# Substitution by substitution: a nanobody against a cytoplasmic protein

The target is a cytoplasmic protein, or possibly one domain of it. The site spans helices and neighbouring loops, where aromatic side chains mix with charged ones, especially arginines.

Target sequence: MQTFLPYADFEKTAKCLDWRRLGNQRVEAMLIIKNLEGERDSWYHHPAVQMWRGYIDALKLYFNVISKEWEHRGFEHNLGYYDVDSEQMEFPPWLGDELFHKSHKSNLLRKDPDFYSQYGWDVPADLDYVWPIEQNR

Starting nanobody (VHH): EVQLVESGGGLVQPGGSLRLSCAASGRTDDILFMGWFRQAPGQEREFVALIILDDGFTDYSDSAKGRFTISRDNAKNTVYLQMNSLKPEDTGVYFCAALEVIHSDKLYWGQGTQVTVSS

The two are predicted to dock like this:
């Protein structure tokens, strides 16, 4: 489970994802948003949920951007969109961290090496995810 | 579509153990998680355990933590629930569930397997 961010820029991220990752990210992002809003017992301890705590509006923007790219590619999107004020938005402090984004590129290369090799990312395909919440700050 | 087939339920004495299995077939490449829910008569279906298939992350209800273990096979098509130190309040129908996220956006359910903990 992950919100894939090979790039800090959400639109650049959405445009680079293969169709399967792009489709999954719509639903995964929505589930994380619902967990953060509901504070449920199930899987809210997952680092992918915890790293967005305090930044739910930025995650809603991520969902909207991913979902717009999904529809632009001709797929049906039935999950709606969030109303967010992107001009007043606070972004997570880990967004733009080179090691964080490199770990996401590494994972994408591992998932579909034929597709992601086109981007010329100079990263090994065996890096672990960097999870910012592991620092417990 | 995804099909789920459960097995391993039965009658057991308090303090005993059971191992439930759930085999997934069909469109399994896009399953985000698999998990177990249970339902006692007259009750709502309650969460027991889940596993995120791509990274192996597991989570449990408070009632299951420390007694139950969810795991998967090497091919990630079958999940298990090892239930130890069973109590009468664990009695119910145990349902396997899978969330497939691309083609249907829906939760798939197995048929359920009965677990009865009674002396």
């Amino acid at each position: 489970m992950q919100t894939f961010l090979p790039y800090a820029d959400f639109e650049k991220t959405a445009k680079c994802l293969d169709w399967r990752r792009l489709g999954n990210q719509r639903v995964e992002a929505m589930l994380i948003i619902k967990n953060l809003e509901g504070e449920r017992d199930s899987w809210y301890h997952h680092p992918a949920v915890q790293m967005w705590r305090g930044y739910i509006d930025a995650l809603k923007l991520y969902f909207n951007v991913i979902s717009k790219e999904w529809e632009h590619r001709g797929f049906e999107h039935n999950l709606g969109y969030y109303d967010v004020d992107s001009e007043q938005m606070e972004f997570p402090p880990w967004l733009g961290d080179e090691l964080f984004h490199k770990s996401h590129k590494s994972n994408l290369l591992r998932k579909d090496p034929d597709f992601y090799s086109q981007y010329g990312w100079d990263v090994p395909a065996d890096l672990d995810y960097v999870w910012p919440i592991e620092q417990n700050r | 579509e995804v099909q789920l087939v459960e097995s391993g339920g039965g009658l057991v004495q308090p303090g005993g153990s059971l191992r439930l299995s759930c085999a997934a077939s069909g469109r399994t490449d896009d399953i985000l998680f698999m998990g177990w829910f249970r339902q006692a008569p007259g009750q709502e279906r309650e969460f027991v355990a889940l596993i995120i298939l791509d990274d192996g992350f597991t989570d449990y209800s408070d009632s299951a933590k420390g007694r139950f273990t969810i795991s998967r096979d090497n091919a990630k098509n079958t999940v298990y629930l090892q239930m130890n130190s069973l109590k009468p309040e664990d009695t119910g129908v145990y349902f396997c569930a899978a969330l497939e996220v691309i083609h249907s956006d829906k939760l798939y359910w197995g048929q359920g397997t009965q677990v009865t903990v009674s002396s």

All structures and binding outcomes here are computed; none is measured. Residues are numbered sequentially along each chain, not by an antibody scheme.

In the starting model, the binder's CDR1 loop meets target Arg20 and Glu28. CDR2 reaches target Met1, Trp43, His46 and Lys111, while CDR3 lies against target Trp19, Asn24, Arg26 and Val27. Each round modifies the baseline, the best design so far, and is compared with it.

## Round 1: p.Asp29Pro/p.Asp55Glu/p.Ile102Tyr

In the presence of p.Asp29Pro/p.Asp55Glu/p.Ile102Tyr, predicted binding appears diminished. In the baseline, binder Asp29 grazes target Arg20, Asp55 hydrogen-bonds to the backbone of target Met1, and Ile102 rests on target Trp19. The variant cannot be placed reliably, so its contacts offer no explanation, and the starting design stays.

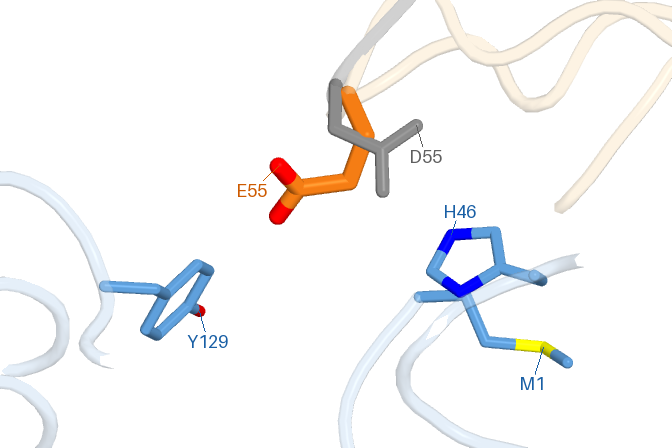
The p.Asp55Glu substitution laid onto the earlier pose, with the old side chain gray, the new one orange, and target Met1, His46 and Tyr129 blue. These views use one predicted model apiece and draw its polar contacts as dashes; the text follows the consensus of the predictions, so the two can differ.

## Round 2: p.Phe57Ser/p.Ile102Arg

Under the p.Phe57Ser/p.Ile102Arg variant, interaction with the target is expected to be essentially unaffected. In CDR2, serine gives up the ring's packing against target Trp43 and His46 and only brushes Met1. In CDR3, arginine keeps target Trp19 and adds Phe75. A loss and a gain may be cancelling, and neither substitution is kept.

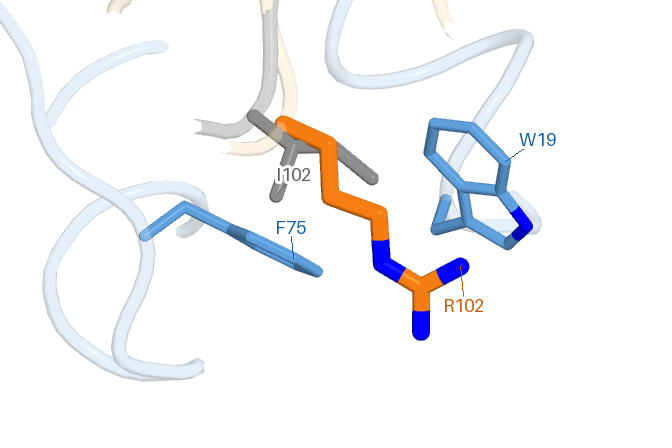
The p.Ile102Arg substitution beside target Trp19 and Phe75, with the old binder laid onto the new pose.

## Round 3: p.Val101Ile

Next comes p.Val101Ile, and the resulting binder is predicted to be about as tight as the baseline. This CDR3 residue trades target Asn24 and Val27 for Trp19, Arg20, Gly23 and Trp70, and its backbone hydrogen-bonds to target Arg26. Binder Asp105 loses its salt bridge to that arginine, perhaps offsetting the new packing. Valine stays.

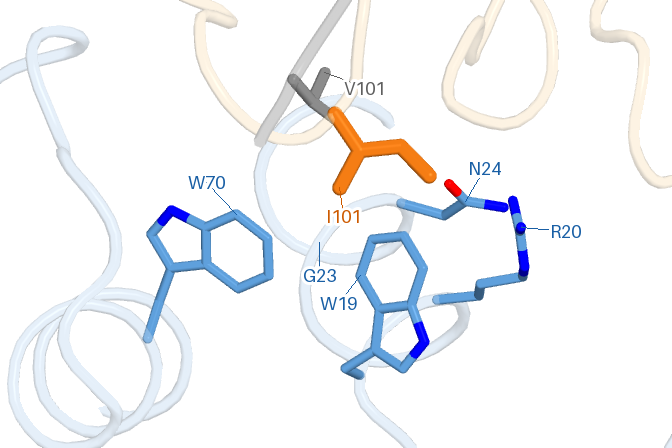
The p.Val101Ile substitution near target Trp19, Gly23 and Trp70, overlaid in the new pose.

## Round 4: p.Ile102Asp

Introduce p.Ile102Asp and what you get is an improvement in predicted binding. Aspartate hardly reaches target Trp19, where isoleucine packed, so the benefit may be indirect. Binder Val101 now meets target Gly23, and binder His103 lies against target Phe75 while pairing backbones with Glu76. Framework Asp62 also no longer sits near the like-charged target Asp41. This becomes the baseline.

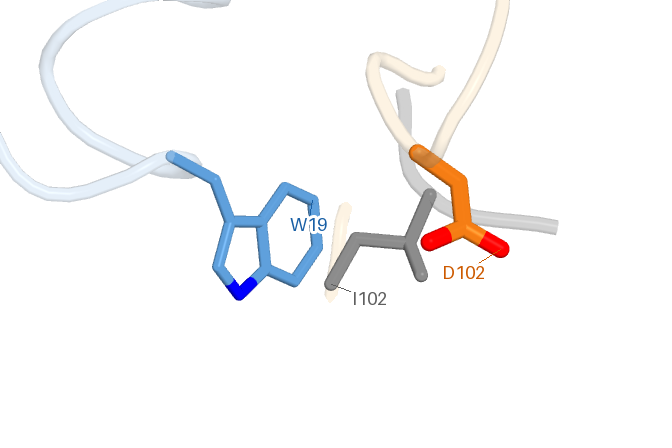
The p.Ile102Asp substitution beside target Trp19, overlaid in the new pose.

## Round 5: p.Val101Ile/p.Asp102Arg/p.Ser104Gly

Checked in silico, p.Val101Ile/p.Asp102Arg/p.Ser104Gly looks like an upgrade. In CDR3, Ile101 touches target Asn24 as well as Gly23, and the long Arg102 side chain lies against the rings of target Trp19 and Phe75. Binder Gly104 swaps serine's contact with target Glu76 for a backbone hydrogen bond to Asn78.

Elsewhere, binder Asp54 gains a salt bridge to target Arg21, while binder Asp29 and Asp105 gain hydrogen bonds to target Arg20 and Asn78, respectively. Binder Asp30 loses its salt bridge to target Arg20, and binder His103 loses its recent gains. All three substitutions carry forward and share the credit.

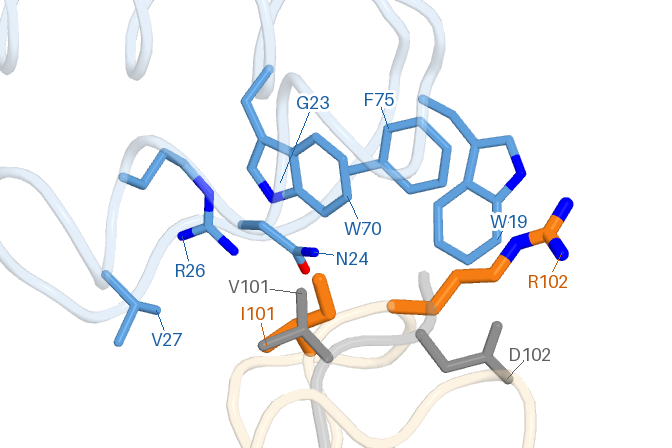
The p.Val101Ile/p.Asp102Arg substitutions among target Trp19, Gly23, Asn24 and Phe75.

## Round 6: p.Leu32Phe/p.Met34Thr

Predicted affinity after p.Leu32Phe/p.Met34Thr is improved. In CDR1, Phe32 keeps leucine's contacts with target Asn24 and Val27 and extends to Glu28, plausibly because a broad ring covers more of the helix. Binder Ile101 lets go of target Asn24 and gains a backbone hydrogen bond to Arg26. Binder position 34 has no lasting target contact either way, though it could act indirectly. Both substitutions are kept.

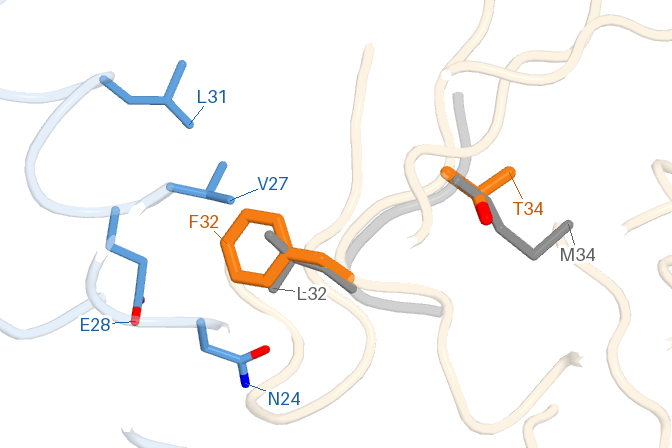
The p.Leu32Phe/p.Met34Thr substitutions with target Asn24, Val27, Glu28 and Leu31.

## Round 7: p.Phe33Gly

In the presence of p.Phe33Gly, modelled binding appears enhanced. Neither residue at this CDR1 position holds a contact with the target, but framework Phe47 now leans on target Arg40. Removing a bulky ring may let the binder settle differently, although the contacts do not establish why. Gly33 joins the baseline.

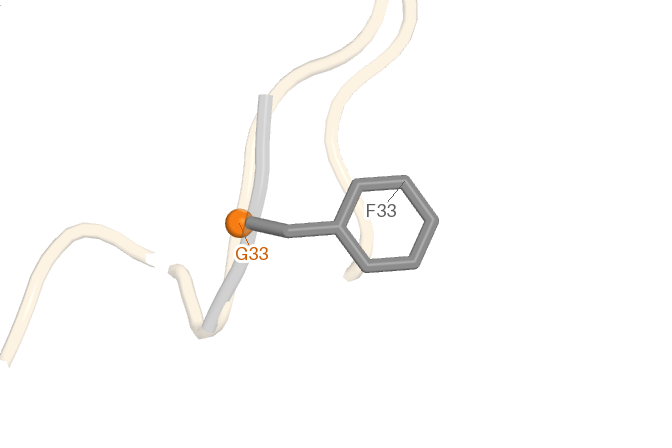
The p.Phe33Gly substitution, with no target residue close enough to draw.

## Round 8: p.Asp29Gln

With p.Asp29Gln, interaction with the target is predicted to be about the same. Both residues hydrogen-bond to target Arg20 through their backbone, which probably explains why losing the charge matters little. The baseline stands.

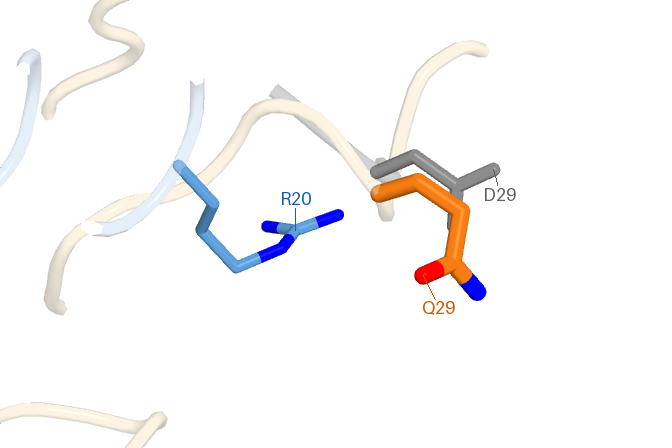
The p.Asp29Gln substitution beside target Arg20.

## Round 9: p.Ile52Tyr/p.His103Ser

The pair under evaluation is p.Ile52Tyr/p.His103Ser, and the result is a far looser predicted binder. In CDR2, Tyr52 meets target Met1 where isoleucine met Glu28, and in CDR3, Ser103 drops histidine's faint contact with target Glu76. The whole pose moves, separating binder Phe47, Leu99 and Gly104 from target Arg40, Val27 and Asn78, respectively. Tyrosine may be too bulky here, but it is not tested alone. Both are discarded.

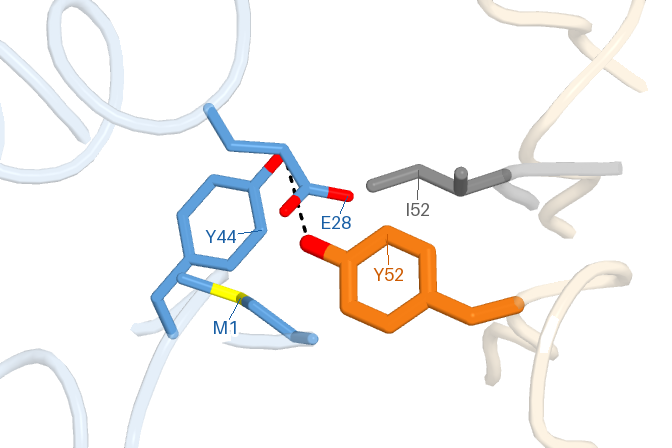
The p.Ile52Tyr substitution near target Met1, Glu28 and Tyr44.

## Round 10: p.Ile101Val/p.Gly104Ser

Introduce p.Ile101Val/p.Gly104Ser and you get a decline in computed binding. Both reversions keep their backbone hydrogen bonds, and binder Asp105 even adds packing against target Asn78. However, the shorter valine no longer reaches target Gly23. That gap, or the loss of glycine's flexibility, could be responsible. The baseline keeps Ile101 and Gly104.

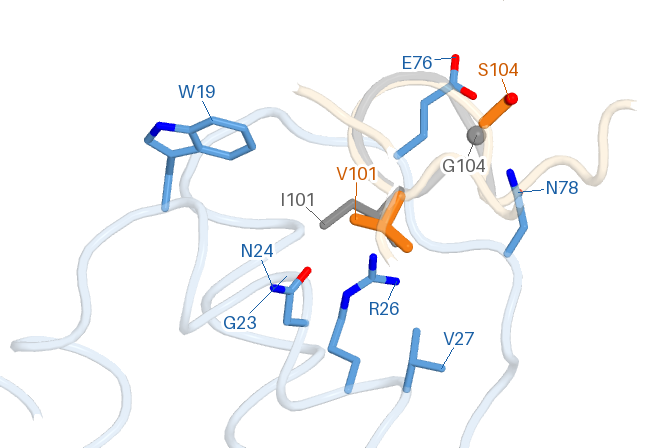
The p.Ile101Val/p.Gly104Ser substitutions with target Gly23, Arg26 and Asn78.

## Round 11: p.Phe32Tyr

Checked in silico, p.Phe32Tyr looks like a downgrade. The ring still covers target Asn24, Val27 and Glu28, and tyrosine adds a hydrogen bond to that glutamate. The contacts alone do not explain the decline; one possibility is that the bond fails to repay the cost of stripping water from the hydroxyl. Phenylalanine stays.

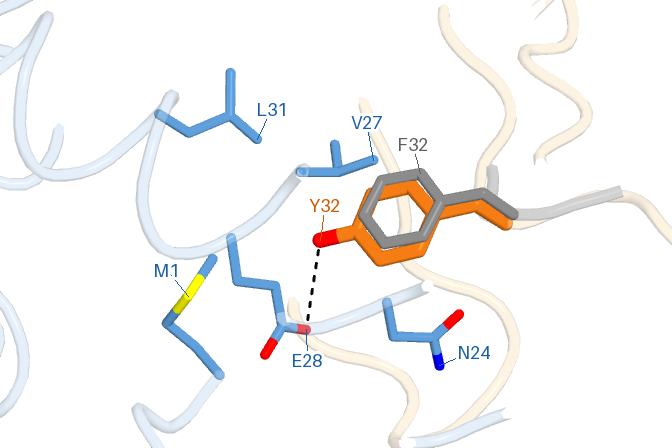
The p.Phe32Tyr substitution against target Asn24, Val27 and Glu28.

## Round 12: p.Asp29Asn

Computed affinity after p.Asp29Asn is essentially unchanged. Asparagine retains the backbone hydrogen bond to target Arg20 and also bonds to it through its side chain. Water may compete well for such a bond, leaving little net gain. The substitution is not kept.

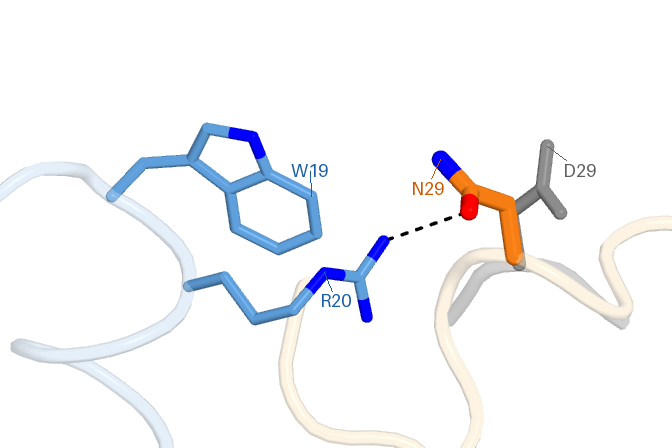
The p.Asp29Asn substitution beside target Trp19 and Arg20.

## Round 13: p.Asp29Glu/p.Phe32Trp/p.Asp55Trp

In the presence of p.Asp29Glu/p.Phe32Trp/p.Asp55Trp, predicted binding appears diminished. Binder Glu29 keeps the backbone bond to target Arg20, and Trp32 extends to target Leu31. Binder Asp55, bonded to the target Met1 backbone but close to the like-charged Glu28, gives way to a ring spread across target Met1, Gln2, Phe4, Lys111 and Tyr129. Both tryptophans hydrogen-bond to target Glu28.

Meanwhile, binder Phe47 and Asp59 lose their packing and salt bridge with target Arg40, and binder Phe57 leaves target Met1. The added bulk may disturb the existing fit. The baseline stands.

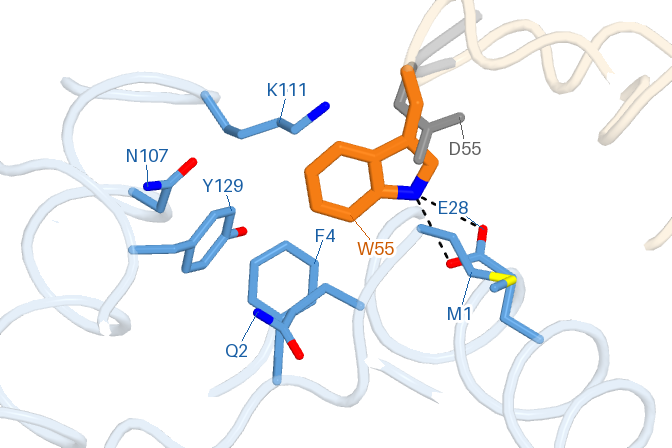
The p.Asp55Trp substitution among target Met1, Phe4, Glu28, Lys111 and Tyr129.

## Round 14: p.Gly104Leu

Under the p.Gly104Leu variant, interaction is predicted to be strongly disfavoured. Leucine exchanges the backbone bond to target Asn78 for hydrophobic contact with Val27 and Leu79. Binder Asp54 and Ile101 gain contacts, but binder Phe47 and Leu99 lose theirs, and the salt bridge from binder Asp105 to target Arg26 breaks. The loop seems unable to house a large side chain without rearranging, and glycine stays.

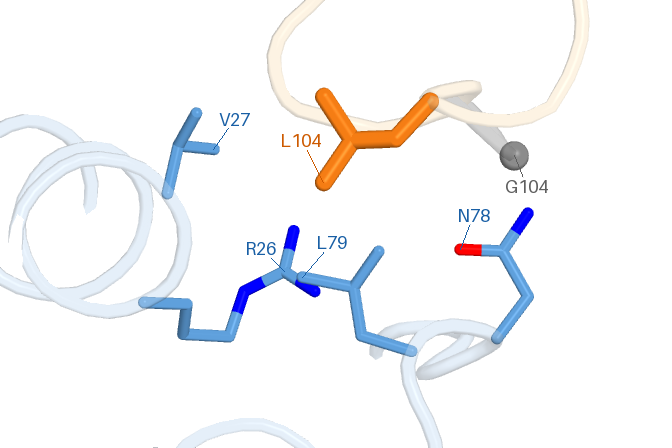
The p.Gly104Leu substitution near target Arg26, Val27, Asn78 and Leu79, overlaid in the new pose.

## Round 15: p.Asp105Tyr

Here the candidate is p.Asp105Tyr, and it is modelled as a far looser binder than the baseline. Aspartate forms a salt bridge with target Arg26, bonds to the Asn78 backbone and touches Leu79. Tyrosine covers target Val27, Met30 and Leu79 and bonds to Asn78 through its own backbone, while binder Gly104 loses its bond there. The extra packing apparently cannot replace the charge pair, so aspartate stays.

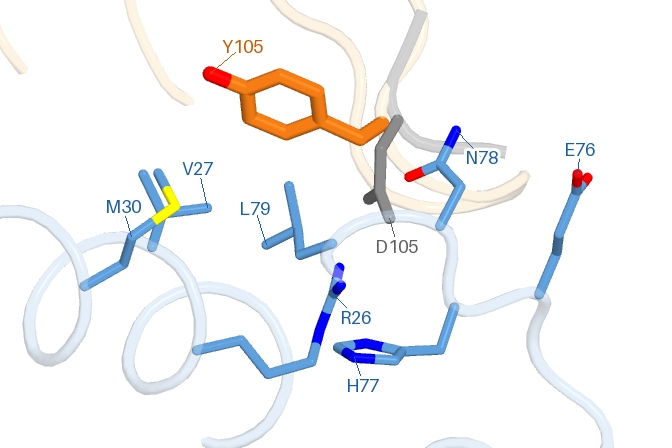
The p.Asp105Tyr substitution among target Arg26, Val27, Met30, Asn78 and Leu79.

## Round 16: p.Asp105Asn

Introduce p.Asp105Asn and you get a steep decline in predicted binding. Asparagine still touches target Leu79, but the salt bridge to Arg26 becomes an ordinary hydrogen bond and the bond to the Asn78 backbone disappears. Because size hardly changes, this points to the charged carboxylate as the feature that matters. The baseline is retained.

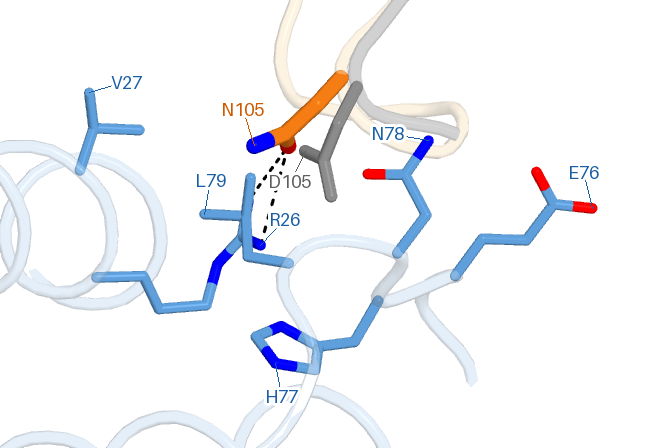
The p.Asp105Asn substitution beside target Arg26, Asn78 and Leu79.

## Round 17: p.Arg102Gln

Expected affinity after p.Arg102Gln is greatly reduced. Glutamine still lies against target Trp19 and Phe75, but binder Ile101 loses its backbone bond to target Arg26. Arginine's flat, charged tip may suit those rings and steady the loop. Charge is unlikely to be the whole story, since aspartate outperforms isoleucine here in an earlier version of the loop. Arginine stays.

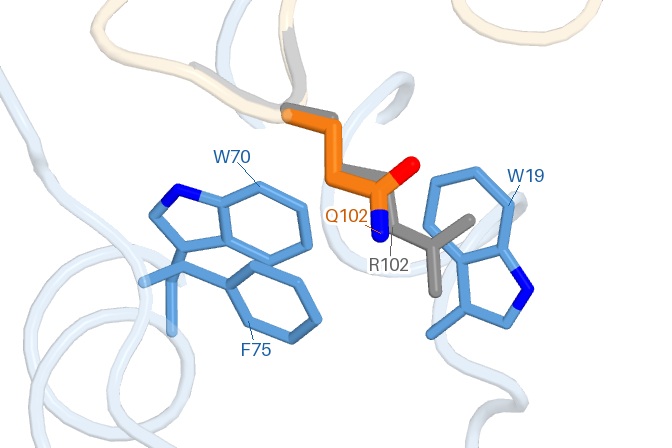
The p.Arg102Gln substitution with target Trp19, Trp70 and Phe75.

## The best design

The best design is the one from round 7, which differs from the start by p.Leu32Phe/p.Phe33Gly/p.Met34Thr/p.Val101Ile/p.Ile102Arg/p.Ser104Gly. It is predicted to bind far better than the starting nanobody, and its interface is modelled with confidence.

Final sequence: EVQLVESGGGLVQPGGSLRLSCAASGRTDDIFGTGWFRQAPGQEREFVALIILDDGFTDYSDSAKGRFTISRDNAKNTVYLQMNSLKPEDTGVYFCAALEIRHGDKLYWGQGTQVTVSS

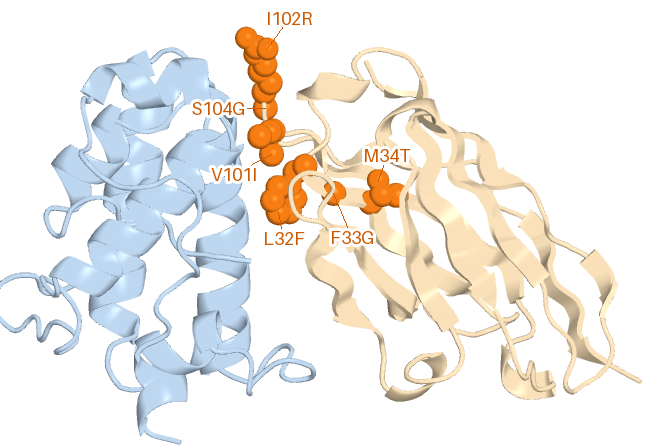
The final complex, with the target pale blue, the binder pale orange, and side chains that differ from the start as orange spheres.

## What this target wants from a binder

The clearest predicted preferences lie in CDR3. They favour a carboxylate at binder position 105 facing target Arg26, arginine at 102 against target Trp19 and Phe75, and glycine at 104 beside target Asn78. Isoleucine at 101, over target Gly23, is favoured in company with that glycine.

In CDR1, the predictions favour phenylalanine at 32 across target Asn24, Val27 and Glu28, followed by glycine at 33. Binder Thr34 is never tested alone, and position 29, which bonds through its backbone, accepts aspartate, asparagine or glutamine. In CDR2, the final model pairs Asp54 with target Arg21 and Lys111, Asp59 with target Arg40, and the Phe57 ring with target Trp43 and His46, though no round isolates their worth.

The predictions argue against neutralising binder position 105, or placing leucine at 104, glutamine at 102 or tyrosine at 32. Large aromatics at 52 and 55 are also suspect, though they appear only in combinations. On this surface, new contacts seldom pay when they cost the salt bridge to target Arg26 or the CDR3 backbone hydrogen bonds around it.